Student: What are the two sequences?

Tutor: The target is a MADF domain-containing protein from Neoptera: MSSQQRGIKFNDTETTRFLELYSMEKVLYDSSLEEYRDRDLRAAAAKRISHELNIPGFGPKEVISKFKNLRSSFCQELKKISDSARSGKGTDDIYKPKVFWFDQMNSFIRPFVQQRPTQSNLVNTFFLLLPS

The starting design is a 69-residue minibinder: SLEELLKKYGSDNLSAKEMKSFIKDLIELYKKNGIKFDLSKFSNELFAQLDDYFEDYDEFEDFLKKNFQ

Computed backbone of the complex, before any changes:
């Protein structure tokens, strides 16, 4: 009961603080950095975030997992915007994100997330790794 | 065949386990056709696309190396 409430669910203030701290650790999301693949640097970054949050039971692994969940929700919001702009000819309004943290996430993550990958996109990606 | 593989996994919303299984099967399909992966071409961009399915780059790289041989 208590660990589920404290380890999974963030209030608005905690979510804002989490994204603020996460945005300061470029190694965790900026794939253009050579350090992006460095396990030790990524672990140190996640540990700094978890220490600053100071939430019992919410360690470095939970930091990474929480961000992945928020990023998935963010990508879903991006898809809704895109779909409404393309196929919503009968609507006067483009879809507006429902999550309050959208602009905060968008401010730092947007260049590093594209479309949500599909099976066929992954096939094409792996195809590019082959000697041609 | 690639068509048979895509039908086997039939969904765009694969779990991490399903996605790893798909990648494993894809590697095996390419190997059966005599195609050899160049491990030096692994990139942060490939890892970033698969980030939702692996905990870190080391897990990603170990998974690929294991299934490669």
């Amino acid at each position: 009961m208590s660990s589920q409430q404290r380890g999974i669910k963030f209030n608005d203030t905690e979510t804002t603080r989490f994204l603020e701290l996460y945005s300061m650790e470029k190694v965790l999301y900026d794939s253009s950095l050579e350090e992006y693949r460095d396990r030790d640097l990524r672990a140190a970054a996640a540990k700094r975030i978890s220490h600053e949050l100071n939430i019992p039971g919410f360690g470095p692994k939970e930091v990474i997992s929480k961000f992945k969940n928020l990023r998935s929700s963010f990508c879903q919001e991006l898809k809704k915007i895109s779909d409404s702009a393309r196929s919503g000819k009968g609507t006067d309004d483009i879809y507006k994100p429902k999550v309050f943290w959208f602009d905060q996430m968008n401010s730092f993550i947007r260049p590093f997330v594209q479309q949500r990958p599909t099976q066929s996109n992954l096939v094409n990606t792996f195809f590019l790794l082959l000697p041609s | 065949s690639l068509e048979e593989l895509l039908k086997k996994y039939g969904s765009d919303n694969l779990s991490a386990k399903e996605m790893k299984s798909f990648i494993k099967d894809l590697i095996e399909l390419y190997k059966k056709n005599g195609i050899k992966f160049d491990l030096s071409k692994f990139s942060n961009e490939l890892f970033a696309q698969l980030d939702d399915y692996f905990e870190d780059y080391d897990e990603f790289e170990d998974f690929l190396k294991k299934n490669f041989q």

Student: Where does it sit?

Tutor: Binder helices 1 and 2 and the neighboring loops lie along the target's C-terminal stretch, from Q119 to L130. Helices 3 and 4 reach a more polar region that includes target Y36, R37, R39, K68 and R71. All structures and effects here are computed predictions, with no binding measurements behind them.

Student: What does the binder mutation N13W do?

Tutor: The predicted effect is negative. In the baseline, the best design so far, this loop asparagine only grazes target R116. With tryptophan, the binder has no reliable modelled placement, which so marginal a contact does not explain.

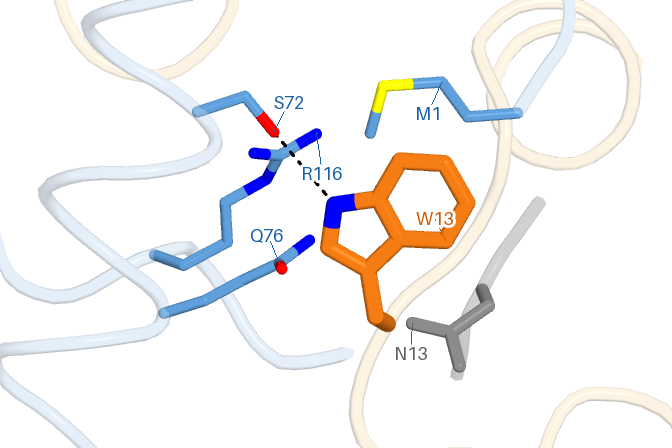
N13W near target Q76 and R116, with the old side chain gray, the new one orange and target residues blue. Throughout, dashed lines are the polar contacts of just the one model drawn; the description keeps to bonds found in a majority of the models.

Student: And D58R, in helix 4?

Tutor: It underperforms in silico. The aspartate forms a salt bridge with target R39, while the variant has no dependable pose. Putting one positive charge opposite another probably turns attraction into repulsion.

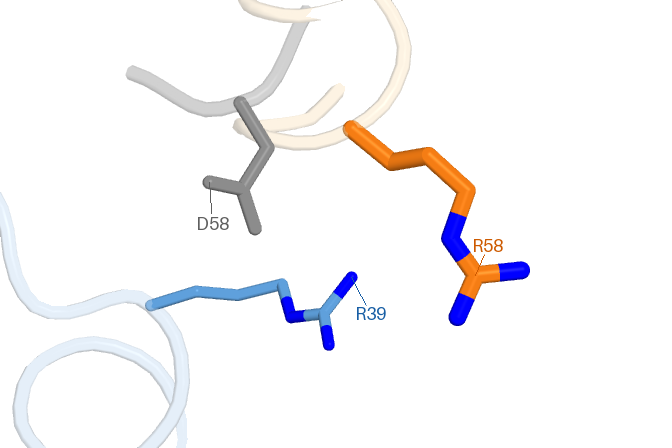
D58R beside target R39, with the variant laid onto the earlier pose.

Student: What about G10D, F42Y and E45R together?

Tutor: That is a predicted loss. Binder F42, in a loop, rests against target L129, while G10 and E45 just brush target Q119 and S31. The variant's placement is uncertain, and no single mutation can be blamed.

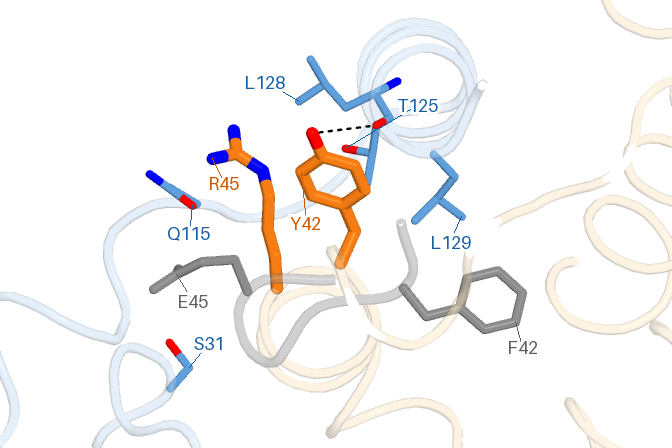
F42Y and E45R with target S31, Q115 and L129.

Student: How do L14Y and K36I fare?

Tutor: The computed effect is about neutral. Both are in loops. Tyrosine makes less contact with target Q119 than leucine does, and position 36 stays peripheral to target L130 and P131. New backbone hydrogen bonds to target Q119 may offset the lost packing. The starting design remains the baseline.

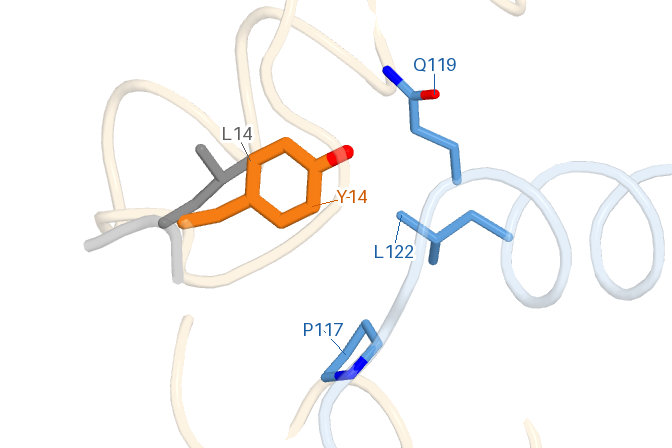
L14Y near target P117, Q119 and L122.

Student: What happens with F37P and F42M?

Tutor: The modelled interface improves, and this variant becomes the baseline. The two loop phenylalanines lie against target L130 and L129, whereas their replacements touch that area only lightly, so the contacts don't explain the gain. Proline restricts the backbone and methionine is flexible, so the pair may give the loop a more suitable shape.

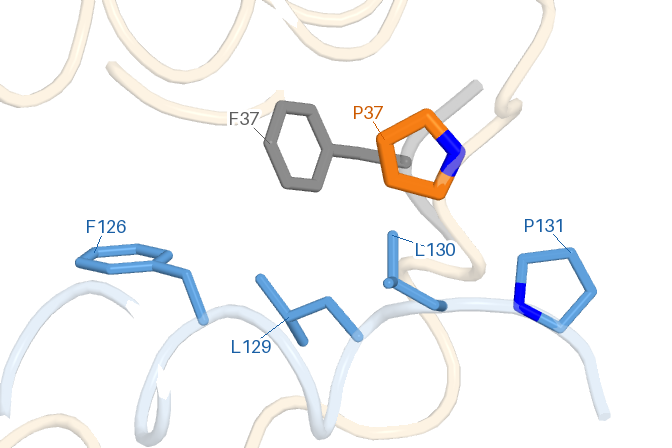
F37P beside target F126, L129, L130 and P131.

Student: And A48K with Y57F?

Tutor: The predicted effect is strongly negative. A48 in helix 3 sits against target Y36, and Y57 in helix 4 against target R37. No convincing pose remains. Lysine may crowd the aromatic ring or be repelled by nearby arginines, though the missing tyrosine hydroxyl could also matter.

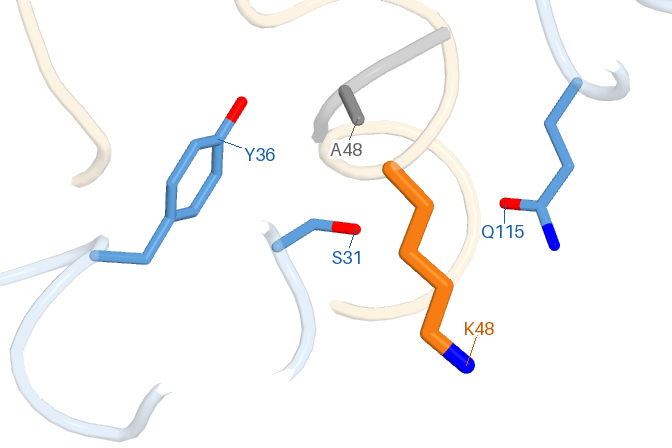
A48K near target S31, Y36 and Q115.

Student: What do A16N, I27F and D51I do?

Tutor: They give a large predicted gain, and all are carried forward. In helix 2, two positions without steady contacts acquire them: N16 hydrogen-bonds to target R116, and F27 packs against target F126. The backbones of binder L14 and S15 also bond to target R116. In helix 3, I51 gives up a salt bridge to target R71 and a backbone bond to target K68. The new polar and aromatic contacts plausibly outweigh that, but the credit is shared.

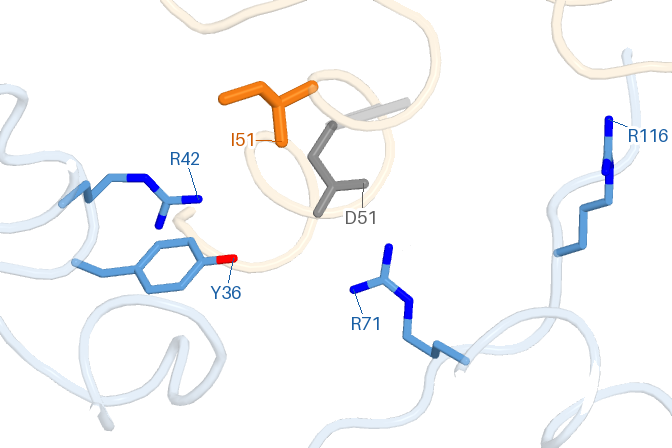
D51I with target Y36, R42, R71 and R116.

Student: What about Y30F alone?

Tutor: It outperforms the baseline in silico and replaces it. The helix 2 tyrosine packs against target F126, while phenylalanine reaches both F126 and F127. Dropping the hydroxyl probably suits this nonpolar patch. Elsewhere, binder D56 gains a salt bridge to target K61.

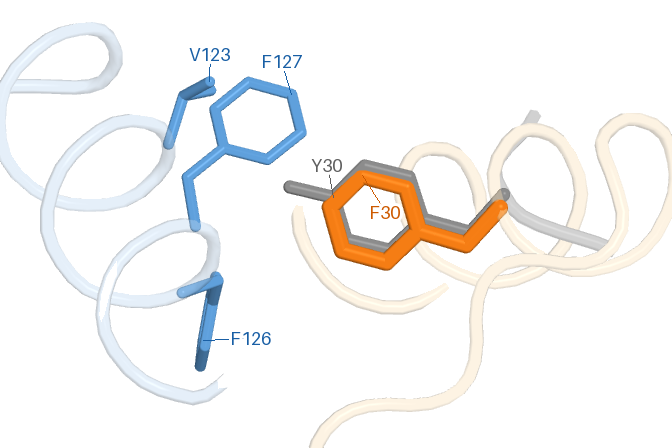
Y30F beside target V123, F126 and F127.

Student: And L6F, in helix 1?

Tutor: It is computed to be unfavorable. Leucine contacts target Q119, and phenylalanine adds S120 and V123, but binder Y9 loses its backbone hydrogen bond to target Q119. The larger ring may push the adjoining loop out of position, so more contact need not help.

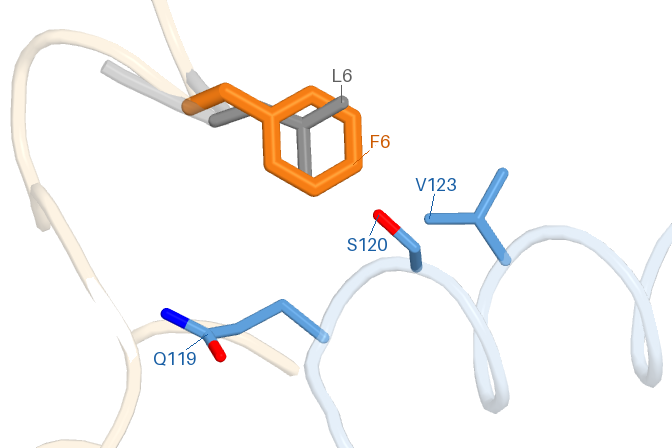
L6F against target Q119, S120 and V123.

Student: How about L26I, N44D and F68M?

Tutor: The modelled interface deteriorates sharply. In helix 3, N44 hydrogen-bonds to target R37 and to the backbone of target S31 and L33. Aspartate keeps only a salt bridge to R37, perhaps because its side chain cannot donate hydrogen bonds. Near the binder's end, M68 loses the contact with target F126, while I26 keeps leucine's partners. Either loss could contribute.

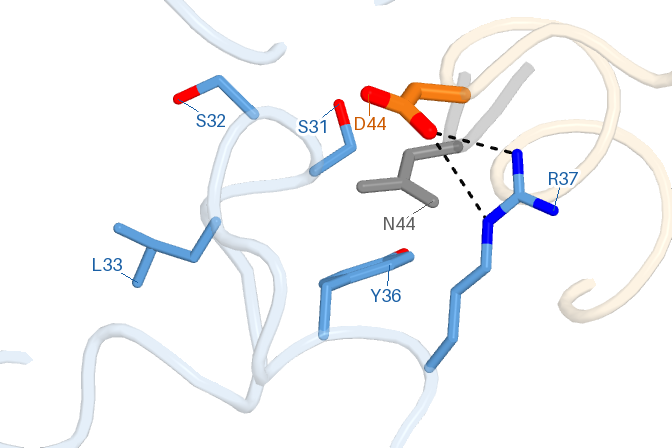
N44D with target S31, L33, Y36 and R37.

Student: What comes of L14V, M19A and F54Y?

Tutor: A large predicted loss. Binder L14 and M19 both lean on target Q119, and their shorter replacements do not. V14 also loses the backbone bond to target R116, while Y54 preserves the one to target K68. Stripping the packing around target Q119 seems the likeliest cause.

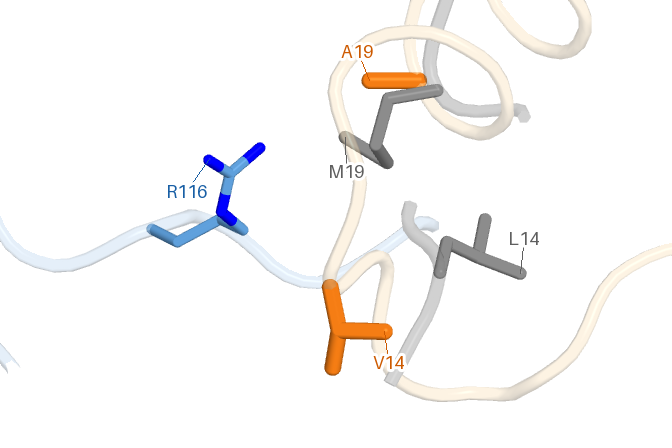
L14V and M19A near target R116, with the old binder laid onto the new pose.

Student: And D38Y?

Tutor: It underperforms badly in silico. This loop aspartate makes a backbone-to-backbone hydrogen bond with target L129, and with tyrosine the binder cannot be placed with confidence. Since the bond uses no side chain, aspartate may serve to hold the loop's shape.

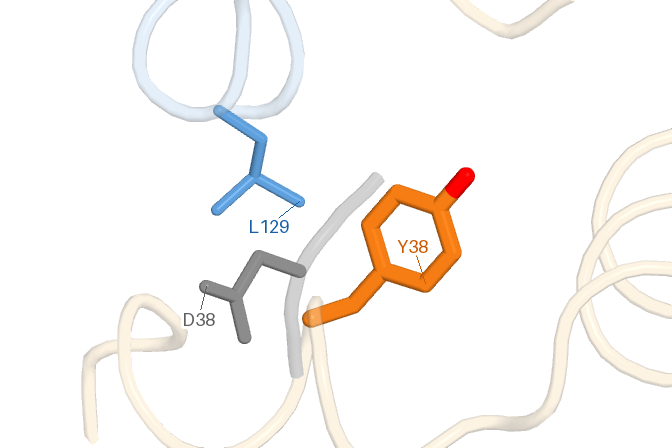
D38Y next to target L129.

Student: What about N44A with Y57E?

Tutor: The pair is computed to be highly unfavorable. Alanine loses the hydrogen bonds to target S31, L33 and R37. Binder Y57 lies against target R37, R39 and R42 and bonds to R37's backbone, whereas glutamate makes just a salt bridge to R42. One charge pair apparently cannot replace both networks.

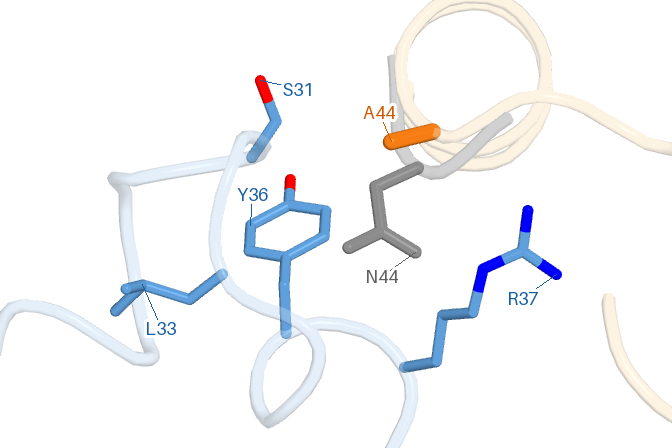
N44A with target S31, L33, Y36 and R37.

Student: How do F22H, F47W and A48Y do?

Tutor: Their predicted effect is very negative. Binder F22 contacts target Q119, F47 contacts target Y36 and R37, and A48 also meets Y36. The variant has no trustworthy pose. Two larger side chains may overfill the space by target Y36, although the more polar histidine could contribute.

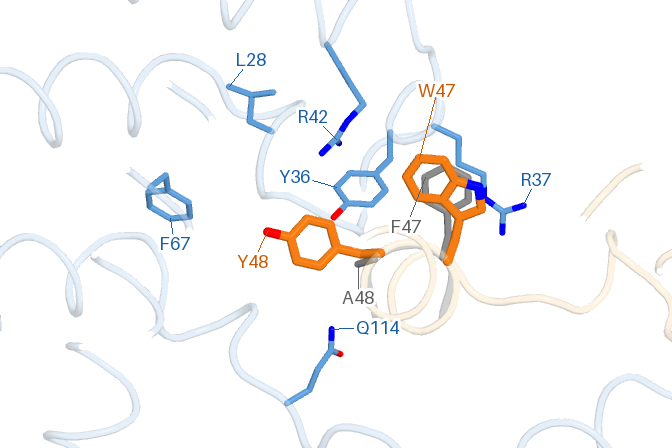
F47W and A48Y near target Y36, R37 and R42.

Student: And Q49E with Y53I, both in helix 3?

Tutor: Here the modelled interface deteriorates greatly. Glutamine hydrogen-bonds to the backbone of target Q115. Glutamate bonds to target Q114 instead and stays against P117, which suggests that the amide's hydrogen donor matters. Position 53 only skims target R116 either way, but binder F54 and Y57 lose contacts too, so the cause is not isolated.

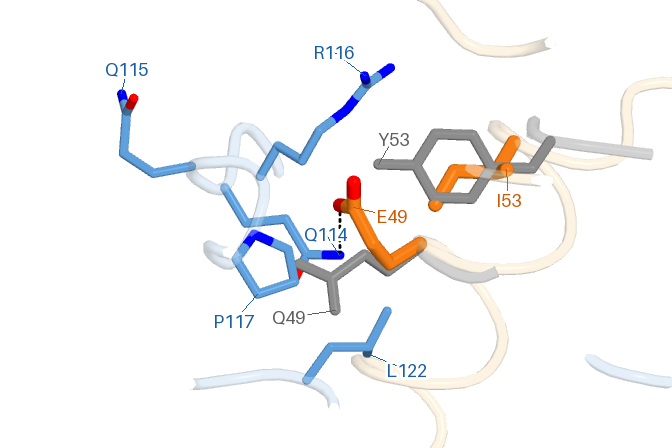
Q49E and Y53I along target Q114, Q115, R116 and P117.

Student: What if P37F and M42F restore the original residues?

Tutor: That brings a large predicted loss. Both rings reach target F126, but binder D38 and K41 lose their hydrogen bonds to the backbone of target L129 and L130. This supports the idea that the proline and methionine pair helps position the loop, without showing which matters more.

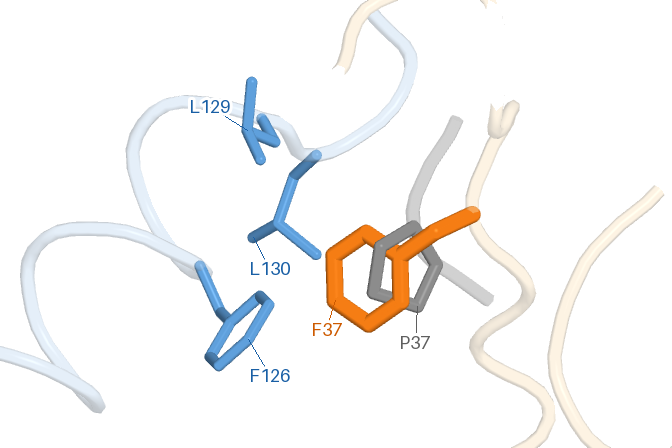
P37F against target F126, L129 and L130.

Student: What about D56G and E61N?

Tutor: The variant falls far below the baseline in silico. Loop residue D56 forms a salt bridge with target K61, and E61 in helix 4 forms one with target R39. Neither replacement keeps a steady contact, so this basic surface appears to favor acidic partners.

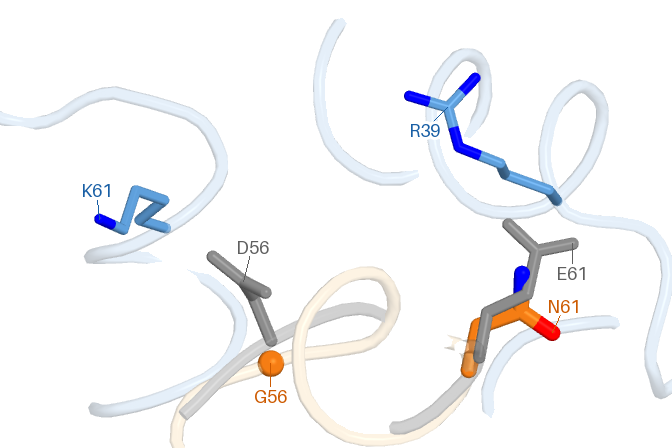
D56G and E61N opposite target K61 and R39.

Student: And F47Y, F54D and E55F?

Tutor: Together they are computed to be strongly unfavorable. Y47 keeps target R37 but loses Y36. In the loop, D54 trades a backbone bond to target K68 for a salt bridge, and F55 merely brushes K68. Far away, binder L2 loses target V123, and binder Y9 and S11 lose their bonds to target Q119, hinting that the whole binder shifts.

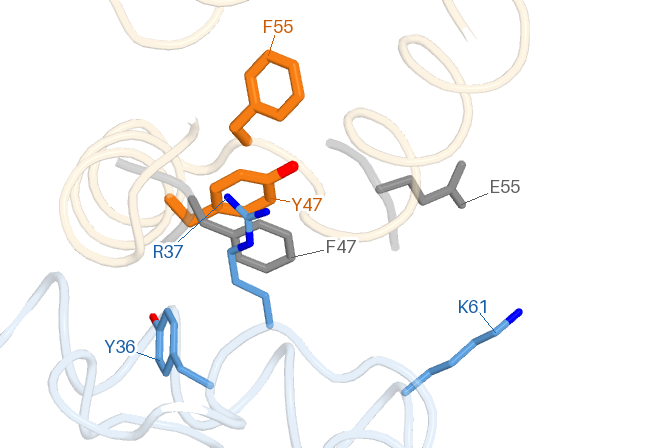
F47Y and E55F with target Y36, R37 and K61.

Student: How do L2W, F22T and N44I fare?

Tutor: The predicted loss is large. Binder L2 and F22 contact target V123 and Q119, and the variant has no well-defined placement. Isoleucine cannot make N44's side-chain hydrogen bonds. Every replacement of N44 accompanies a large loss, though always alongside other mutations.

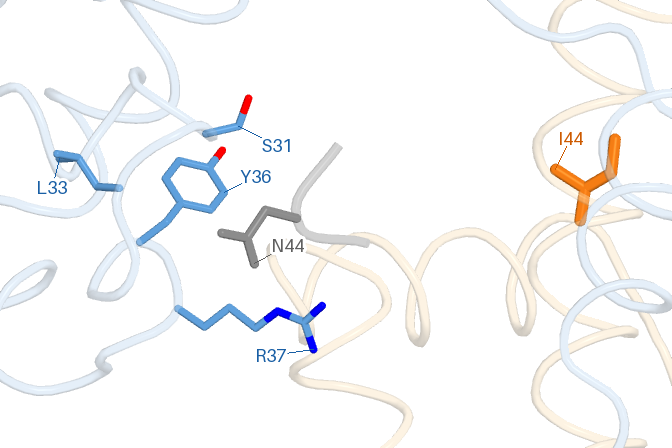
N44I near target S31, L33, Y36 and R37, with the variant laid onto the earlier pose.

Student: Which design is best overall?

Tutor: The one carrying A16N, I27F, Y30F, F37P, F42M and D51I. It far outperforms the start in silico, and its interface is predicted with confidence: SLEELLKKYGSDNLSNKEMKSFIKDLFELFKKNGIKPDLSKMSNELFAQLIDYFEDYDEFEDFLKKNFQ

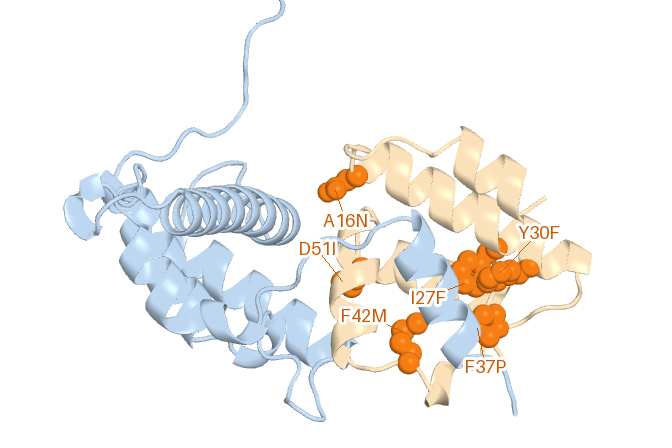
The final complex, with the target pale blue, the binder pale orange and side chains that differ from the start as orange spheres.

Student: So what does this target want from a binder?

Tutor: The predictions favor nonpolar side chains along its C-terminal stretch: binder L26, F27 and F30 around target V123, F126 and F127, and binder L6, L14, M19 and F22 around target Q119. Binder P37 with M42 is preferred in the loop whose D38 and K41 bond to the backbone of target L129 and L130.

On the polar side, they favor amides at binder 16, 44 and 49 for hydrogen bonds, F47 and a small A48 against target Y36, and Y57 against the target's arginines. Acids at binder 56, 58 and 61 complement target K61 and R39.

They disfavor a positive charge facing target R39, extra bulk at binder 6, 13 or 38, and probably crowding at target Y36. Variants that add packing or a salt bridge while losing established hydrogen bonds often fare worse. Much of this comes from combined mutations, so the advice is firmest for positions changed alone.